# Shaping a minibinder against an HPt domain

The target is an HPt domain-containing protein from Burkholderiales, possibly just one domain of it. HPt domains typically relay phosphoryl groups in bacterial signalling.

Target sequence: MHYDPREALERIDNDTDLLAMLIKVFIKECPNYIGKLQTACDRQDLSALGDAAHNVKGASAAIGFEDCRSLAEELEVTCRQSGVKSISHFENSTARLIEILNTCETPLNDWAKKNRA

The site is mostly helical, with exposed hydrophobic side chains bordered by charged ones. All structures here are computed, and each change in binding reflects how a prediction rates that variant's interface, not a measurement.

Starting 92-residue binder: NNSLNAGGFKDTDQQMDILIVIVNAIATGSPDSPKNIEDEAAKVEDKELRDLLLELAEVFRKGYEEGKTVDETEKDIYSVASKIVRVIIRMQ

Predicted complex (target, then binder):
């Protein structure tokens, strides 16, 4: 997993303390993101799944976590499209997003520790 | 947790709640964000922190009322958010 928040830092005038705090919030909220994604997917509730993906997309964007943001965007778009989609496609897309959320703490936290003022 | 808040010990759960409401406002762009921030500010005893949260709520409200994009209000949002984080760090 690659984490390079250069563009996010530029948006906030290179305030590394602010970014580190936003990262801490993201890590703290990961269990909640995962829980909502898994519940919506288990219920095959595409509206709820899309809303959960939208939230993860926005939170990821705030810290410049592009790998997560792009997966969340893909899932949100798929959930909002009309037409017939296979259940395994939603399950696979959701599982990919949950996996990145389950494995992101160490690389995000390492960046935050290394770059704190 | 809050039963031990006497004597000026900081409440890290409250600080995290403050940061979560800020992240949610940035992430979602919801018209409910100004009220959500104000509700959180009402729980804060420290006047400096409370006033900054109310300032942040007003930044989101004005942006929404003026039809501004997220990009157009982003600099003001992060300017105030930076000050909030500085106060939180000082209290730790």

Binder helix 1 lies across target Met21, Val25, Lys28 and Glu29, reaching Gly58 and Ala59. Binder helix 4 covers target Ile12, Leu18 and Met21 and pairs with Arg11 and Asp15. Each variant is built on, and compared with, the working design, the best one so far.

## The two helices and the N-terminal loop

In p.Ile20Ser/p.Glu74Val, the binder gives up an isoleucine resting on target Glu29 and a glutamate salt-bridged to target Arg11. It is a far poorer predicted binder. Ser20 hydrogen-bonds to Glu29, while Val74 hardly reaches Arg11. The new bond probably cannot repay the lost packing and charge pairing, though the two effects are not separable.

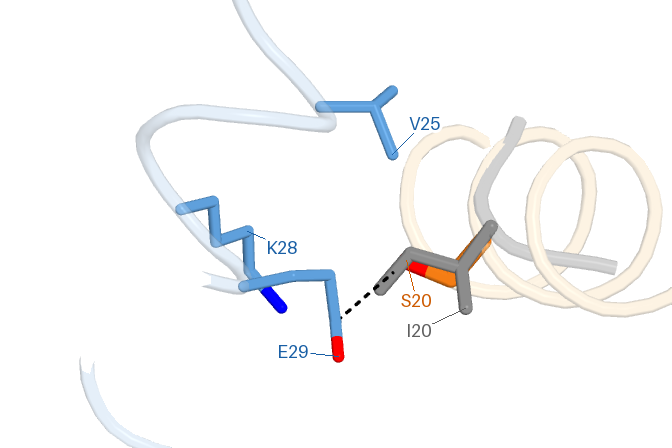
Binder p.Ile20Ser, with the old side chain gray, the new one orange, and target Val25, Lys28 and Glu29 blue. Throughout, dashed lines are the polar contacts of just the one model drawn; the text counts only contacts that most of the models share.

The variant p.Leu4Asn/p.Asp11Val/p.Asp76Pro replaces two loop residues and one in helix 4, none in steady contact with the target. It is predicted to strengthen binding and becomes the working design. Val11 now lies against target Met21, and binder Phe9 gains contact with Met21 and target Arg116. Asn4 and Pro76 make no lasting contact. Hydrophobic cover for the methionine is a plausible explanation, but no substitution is tested alone.

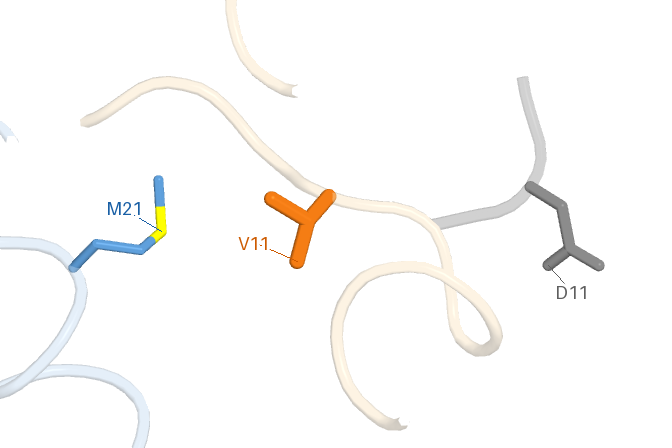
Binder p.Asp11Val beside target Met21, with the old binder laid onto the new pose.

Next, p.Phe9Tyr/p.Met16Phe/p.Ile20Val changes that loop phenylalanine, the methionine spanning target Lys24, Val25 and Lys28, and the isoleucine on target Glu29. Predicted binding weakens. Tyr9 hydrogen-bonds to target Asp17 but leaves Arg116, Phe16 loses Lys24, and Val20 touches Val25 and Glu29. Binder Val11 also comes off Met21, so the loop may sit less well, despite added contacts from helix 4.

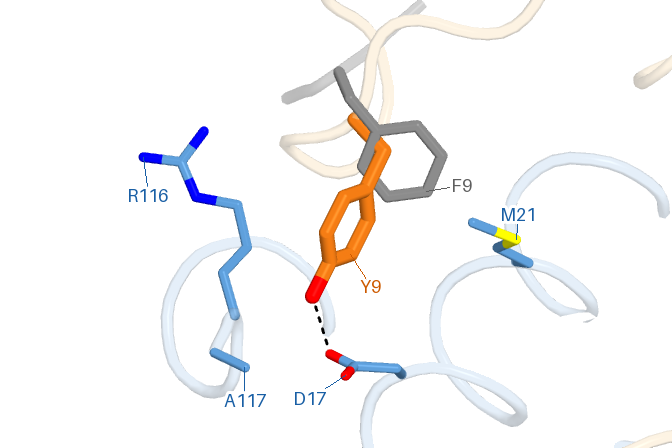
Binder p.Phe9Tyr with target Asp17, Met21 and Arg116.

With p.Val23Ile/p.Glu74Asp, the valine on target Val25 grows and the glutamate paired with target Arg11 shortens. The result is a poorer predicted binder. Ile23 adds target Ala59 and the loop gains backbone hydrogen bonds, but Asp74 touches Arg11 without a salt bridge. Shorter reach may contribute, as may the extra bulk at 23.

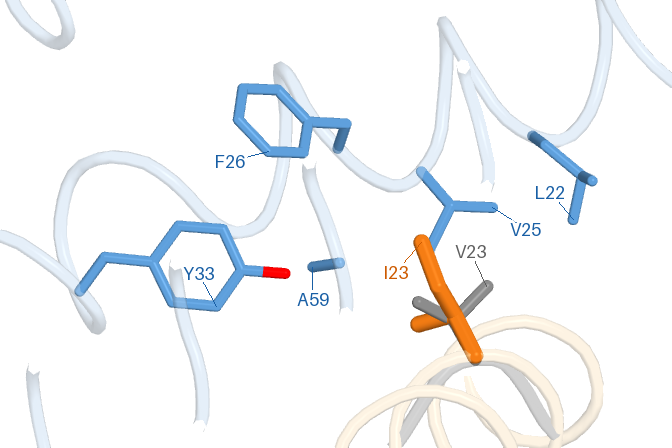
Binder p.Val23Ile among target Leu22, Val25 and Ala59.

The substitution p.Ser3Asp alters a loop serine with no steady target contact. Predicted binding is essentially unchanged, and Ser3 stays. The aspartate finds no partner either, which probably explains the indifference.

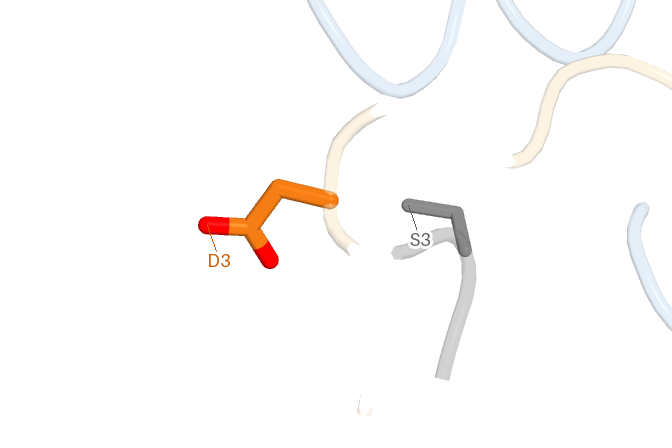
Binder p.Ser3Asp, with the old binder laid onto the new pose and no target residue close enough to draw.

## Around target Gly58, Val25 and Leu18

In helix 1, p.Asn24Gln/p.Ala27Val replaces an asparagine grazing target Asn55 and an alanine lying on target Gly58 and Ala59. This is a better predicted binder, and both substitutions are carried forward. Gln24 still only grazes Asn55, whereas Val27 contacts all three residues. Binder Thr28 loses target His54 and Asn55, while the Phe9 backbone gains a hydrogen bond to target Lys24. Glycine and alanine leave room on a helix face, which valine may fill better, though its share is not isolated.

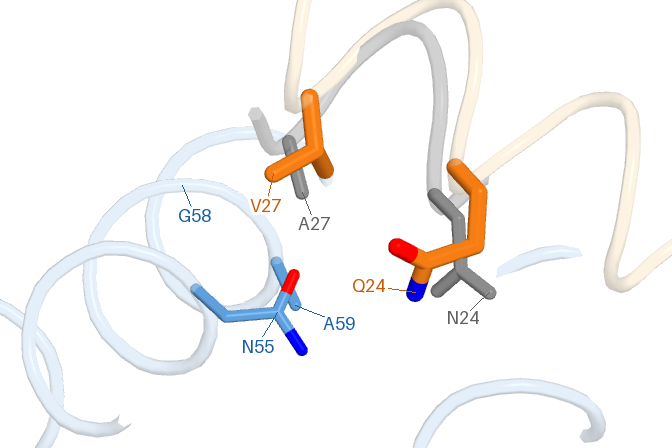
Binder p.Ala27Val and p.Asn24Gln by target Asn55, Gly58 and Ala59.

The variant p.Gly8Asp/p.Met16Trp/p.Ser82Arg changes a glycine skimming target Lys24, the methionine over Lys24, Val25 and Lys28, and a serine hydrogen-bonded to target Asp15. It is predicted to weaken binding greatly. Asp8 brushes target Arg116, Trp16 keeps the methionine's partners, and Arg82 forms salt bridges with target Asp13 and Asp15. However, Phe9 loses its backbone bond, and binder Val85 and Ile89 each lose a contact. The larger side chains may unsettle the overall fit.

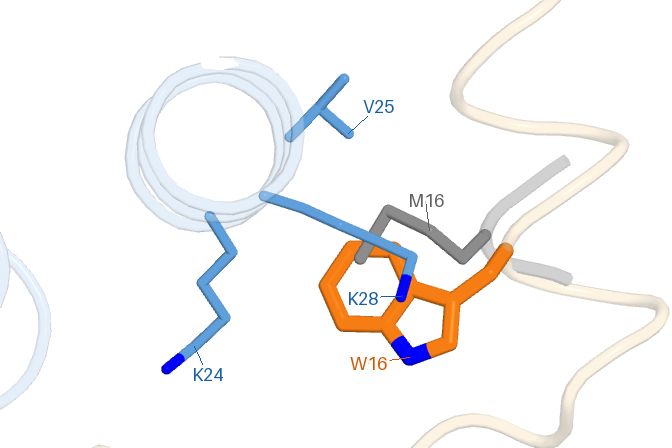
Binder p.Met16Trp against target Lys24, Val25 and Lys28.

In helix 4, p.Ala81Leu enlarges an alanine that scarcely reaches target Leu18. Predicted binding strengthens, and Leu81 joins the working design. It sits against Leu18, although binder Val85 loses target Asp17. Here the gain belongs to one substitution, which likely closes a gap over a hydrophobic side chain.

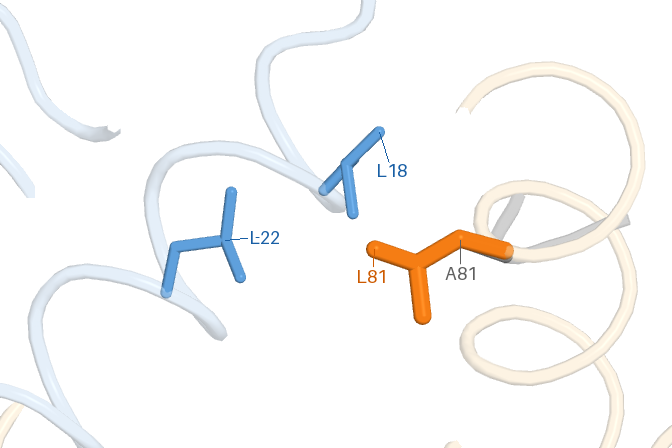
Binder p.Ala81Leu beside target Leu18 and Leu22.

Then p.Val11Ala/p.Ile20Val/p.Val23Ile resizes the residue on target Met21 and Lys24, the one on Glu29, and the one on Val25. This variant is a much poorer predicted binder. Ala11 only brushes Met21, Val20 keeps Glu29, and Ile23 moves from Val25 to target Leu22. Thinner cover over Met21 and Val25 is a reasonable suspect.

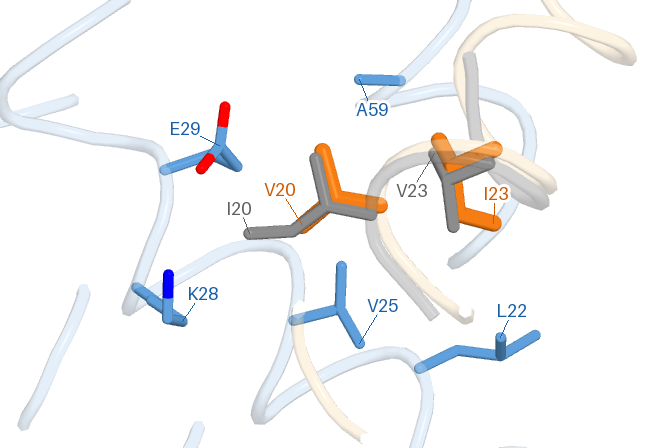
Binder p.Ile20Val and p.Val23Ile near target Leu22, Val25 and Glu29.

## The loop and the edge at target Asp15

The variant p.Asn4His/p.Phe9Leu/p.Gln24His replaces an asparagine grazing target Lys24, a phenylalanine touching target Asp17, Ala20, Met21 and Arg116, and a glutamine now without a steady partner. Predicted binding holds level, so the working design stands. Leu9 keeps Met21, Arg116 and the backbone bond to Lys24, His24 hydrogen-bonds to target Glu29, and His4 is free. The aromatic ring seems dispensable, unless the new bond offsets its loss.

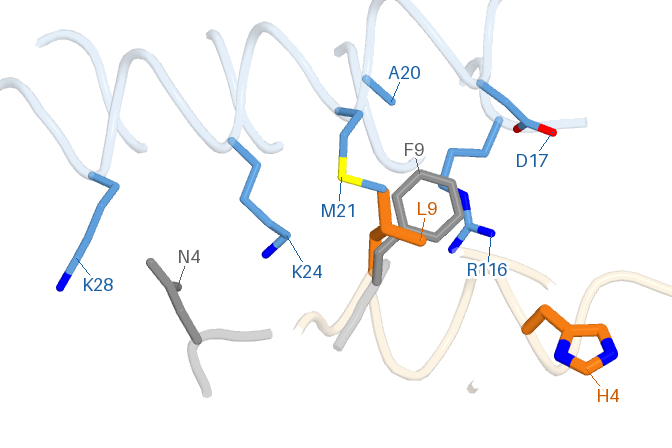
Binder p.Phe9Leu and p.Asn4His with target Asp17, Ala20, Met21, Lys24 and Arg116.

On its own, p.Ser82Gln lengthens the side chain bonded to target Asp15. It makes no appreciable difference to predicted binding and is not kept. Gln82 retains that bond, adds one to the target Ile12 backbone, and touches Leu18. Confining a flexible side chain may cost what these contacts earn.

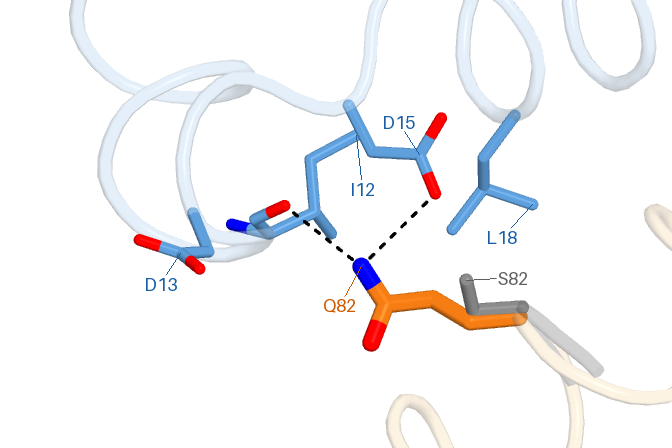
Binder p.Ser82Gln among target Ile12, Asp13, Asp15 and Leu18.

In the loop, p.Gly7Asn/p.Phe9Asn replaces a glycine skimming target Lys24, Asn109, Ala112 and Lys113, plus the phenylalanine on the Met21 patch. Predicted binding is about the same, and neither is adopted. Asn7 has no steady partner, and Asn9 only hydrogen-bonds to target Arg116. Phe9's broad contact apparently matters less than it looks.

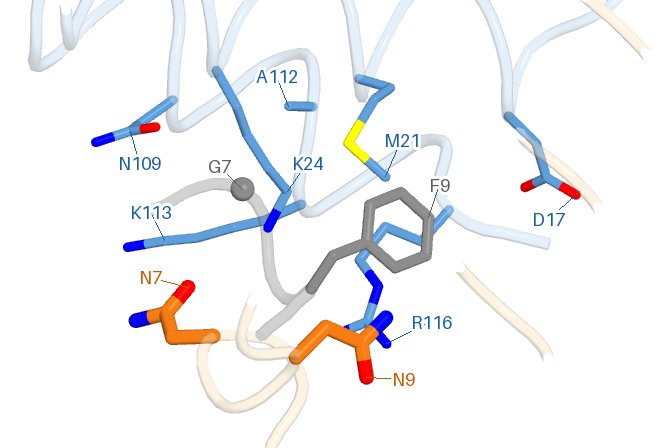
Binder p.Phe9Asn and p.Gly7Asn near target Met21, Lys24, Asn109 and Arg116.

## Across both helices

The variant p.Asn5Glu/p.Ile20Met/p.Leu81Asn changes an unengaged loop asparagine, the isoleucine on target Glu29, and the leucine on target Leu18. Predicted binding falls sharply. The binder cannot be placed reliably, so there are no new contacts to interpret. A polar amide facing Leu18 is a likely liability, but the other substitutions may contribute.

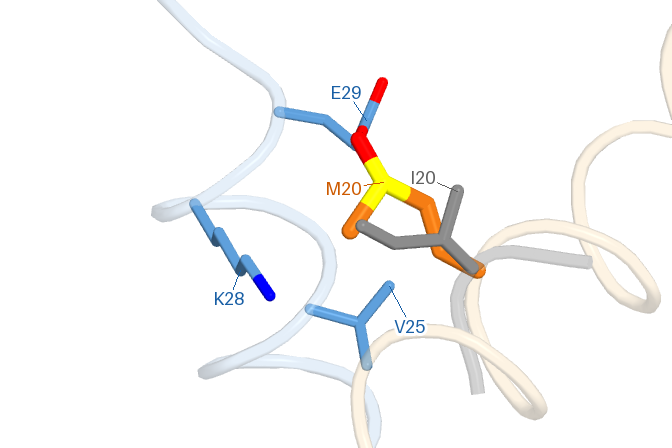
Binder p.Ile20Met near target Val25, Lys28 and Glu29.

In p.Asn4Trp/p.Val27Thr/p.Ser82Tyr, the old residues respectively graze target Lys24, cover Asn55, Gly58 and Ala59, and bond to Asp15. The combination is a far poorer predicted binder. Trp4 finds no partner, Thr27 loses Asn55, and Tyr82 leans on Asp15 without a hydrogen bond. Binder Val11 also leaves Met21. Polarity at 27 or a rigid ring at 82 could be responsible.

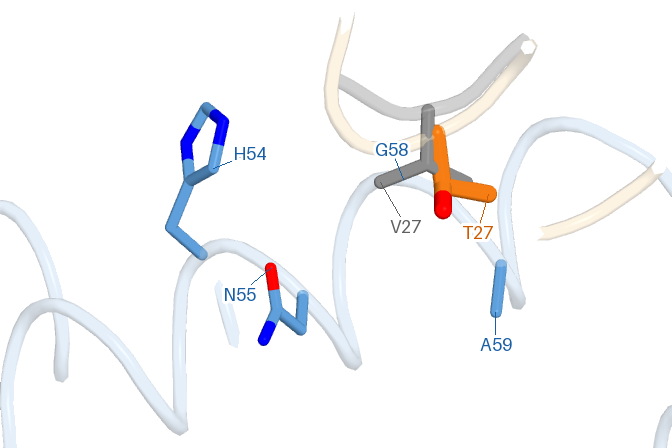
Binder p.Val27Thr by target His54, Asn55, Gly58 and Ala59.

## The periphery near target Asn109 and Arg11

The substitution p.Ala6Arg replaces a loop alanine that just brushes target Asn109. Predicted binding barely moves, and Ala6 stays. Arg6 makes no steady contact, presumably remaining in solvent.

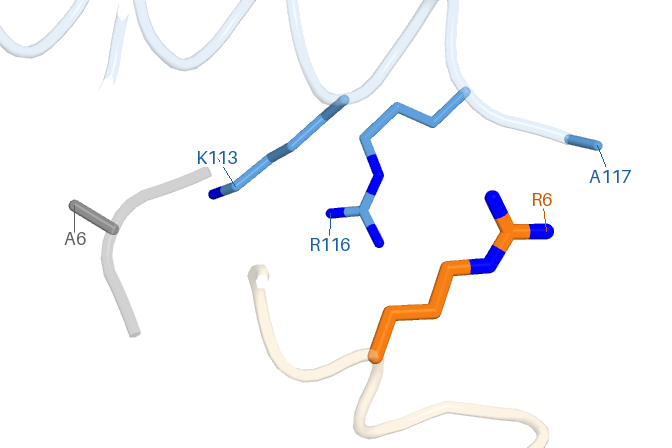
Binder p.Ala6Arg near target Lys113, Arg116 and Ala117, with the old binder laid onto the new pose.

The same lightly engaged alanine becomes aromatic in p.Ala6Phe. This is neither a better nor a poorer predicted binder, and it is set aside. Phe6 touches target Ile27 and makes a backbone hydrogen bond with Lys24. The contacts do not explain why this brings no gain.

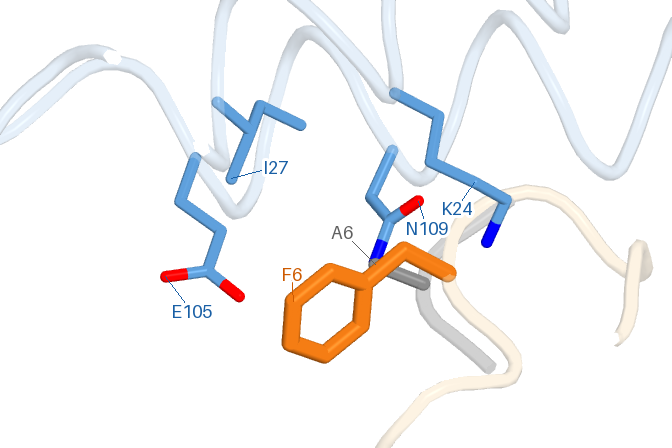
Binder p.Ala6Phe with target Lys24, Ile27, Glu105 and Asn109.

The variant p.Asn5Glu/p.Glu74Phe/p.Val85Thr alters the free asparagine, the glutamate paired with target Arg11, and the valine on target Leu18 and Met21. Predicted binding stays level, leaving the working design in place. Glu5 brushes target Lys113, Phe74 lies on Arg11 and Ile12, and Thr85 keeps its partners and adds Asp17. Binder Tyr78 gains contacts, while Val11 loses Met21. Aromatic packing may compensate for the missing salt bridge.

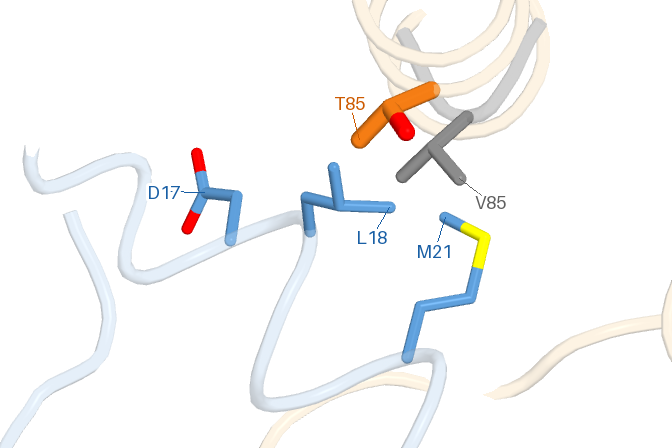
Binder p.Val85Thr against target Asp17, Leu18 and Met21.

## The resulting interface

The best design carries p.Leu4Asn/p.Asp11Val/p.Asn24Gln/p.Ala27Val/p.Asp76Pro/p.Ala81Leu. It is a far better predicted binder than the start, with a confidently modelled interface.

Final sequence: NNSNNAGGFKVTDQQMDILIVIVQAIVTGSPDSPKNIEDEAAKVEDKELRDLLLELAEVFRKGYEEGKTVDETEKPIYSVLSKIVRVIIRMQ

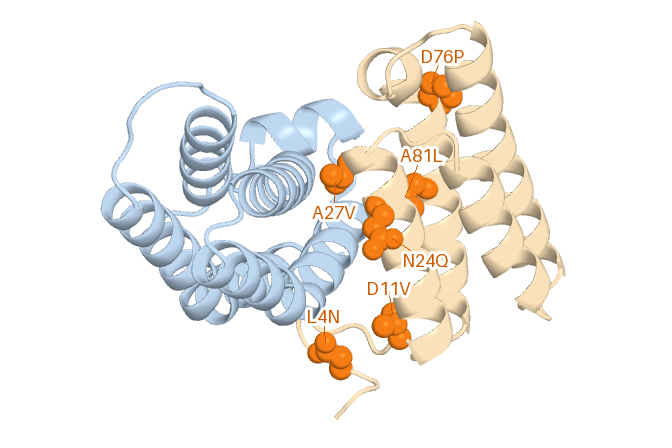
The final complex, target pale blue and binder pale orange, with side chains that differ from the start as orange spheres.

## What this target wants

The predictions favor aliphatic cover over target Leu18, Met21 and Val25, and over Gly58 and Ala59. Binder Leu81 on Leu18 has the clearest support, while Val11 and Val27 each arrive in improved combinations. Binder Met16, Leu19, Ile20 and Val23 form the helix 1 face, and Tyr78, Val85 and Ile89 extend the packing along helix 4.

At the rim, binder Glu74 pairs with target Arg11, and binder Ser82 and Arg86 with target Asp15. The predictions tolerate glutamine at 82 and, alongside other substitutions, phenylalanine at 74. Binder positions 3, 6, 7 and 9 are fairly permissive, and extra peripheral contacts need not improve predicted binding.

The substitutions to avoid appear only in poorer combinations, so their individual blame is uncertain. In the binder, they include aromatics at 16, the tested replacements for Ile20, isoleucine at 23, alanine at 11, tyrosine at 9, polar residues at 27 or 81, valine or aspartate at 74, and arginine or tyrosine at 82.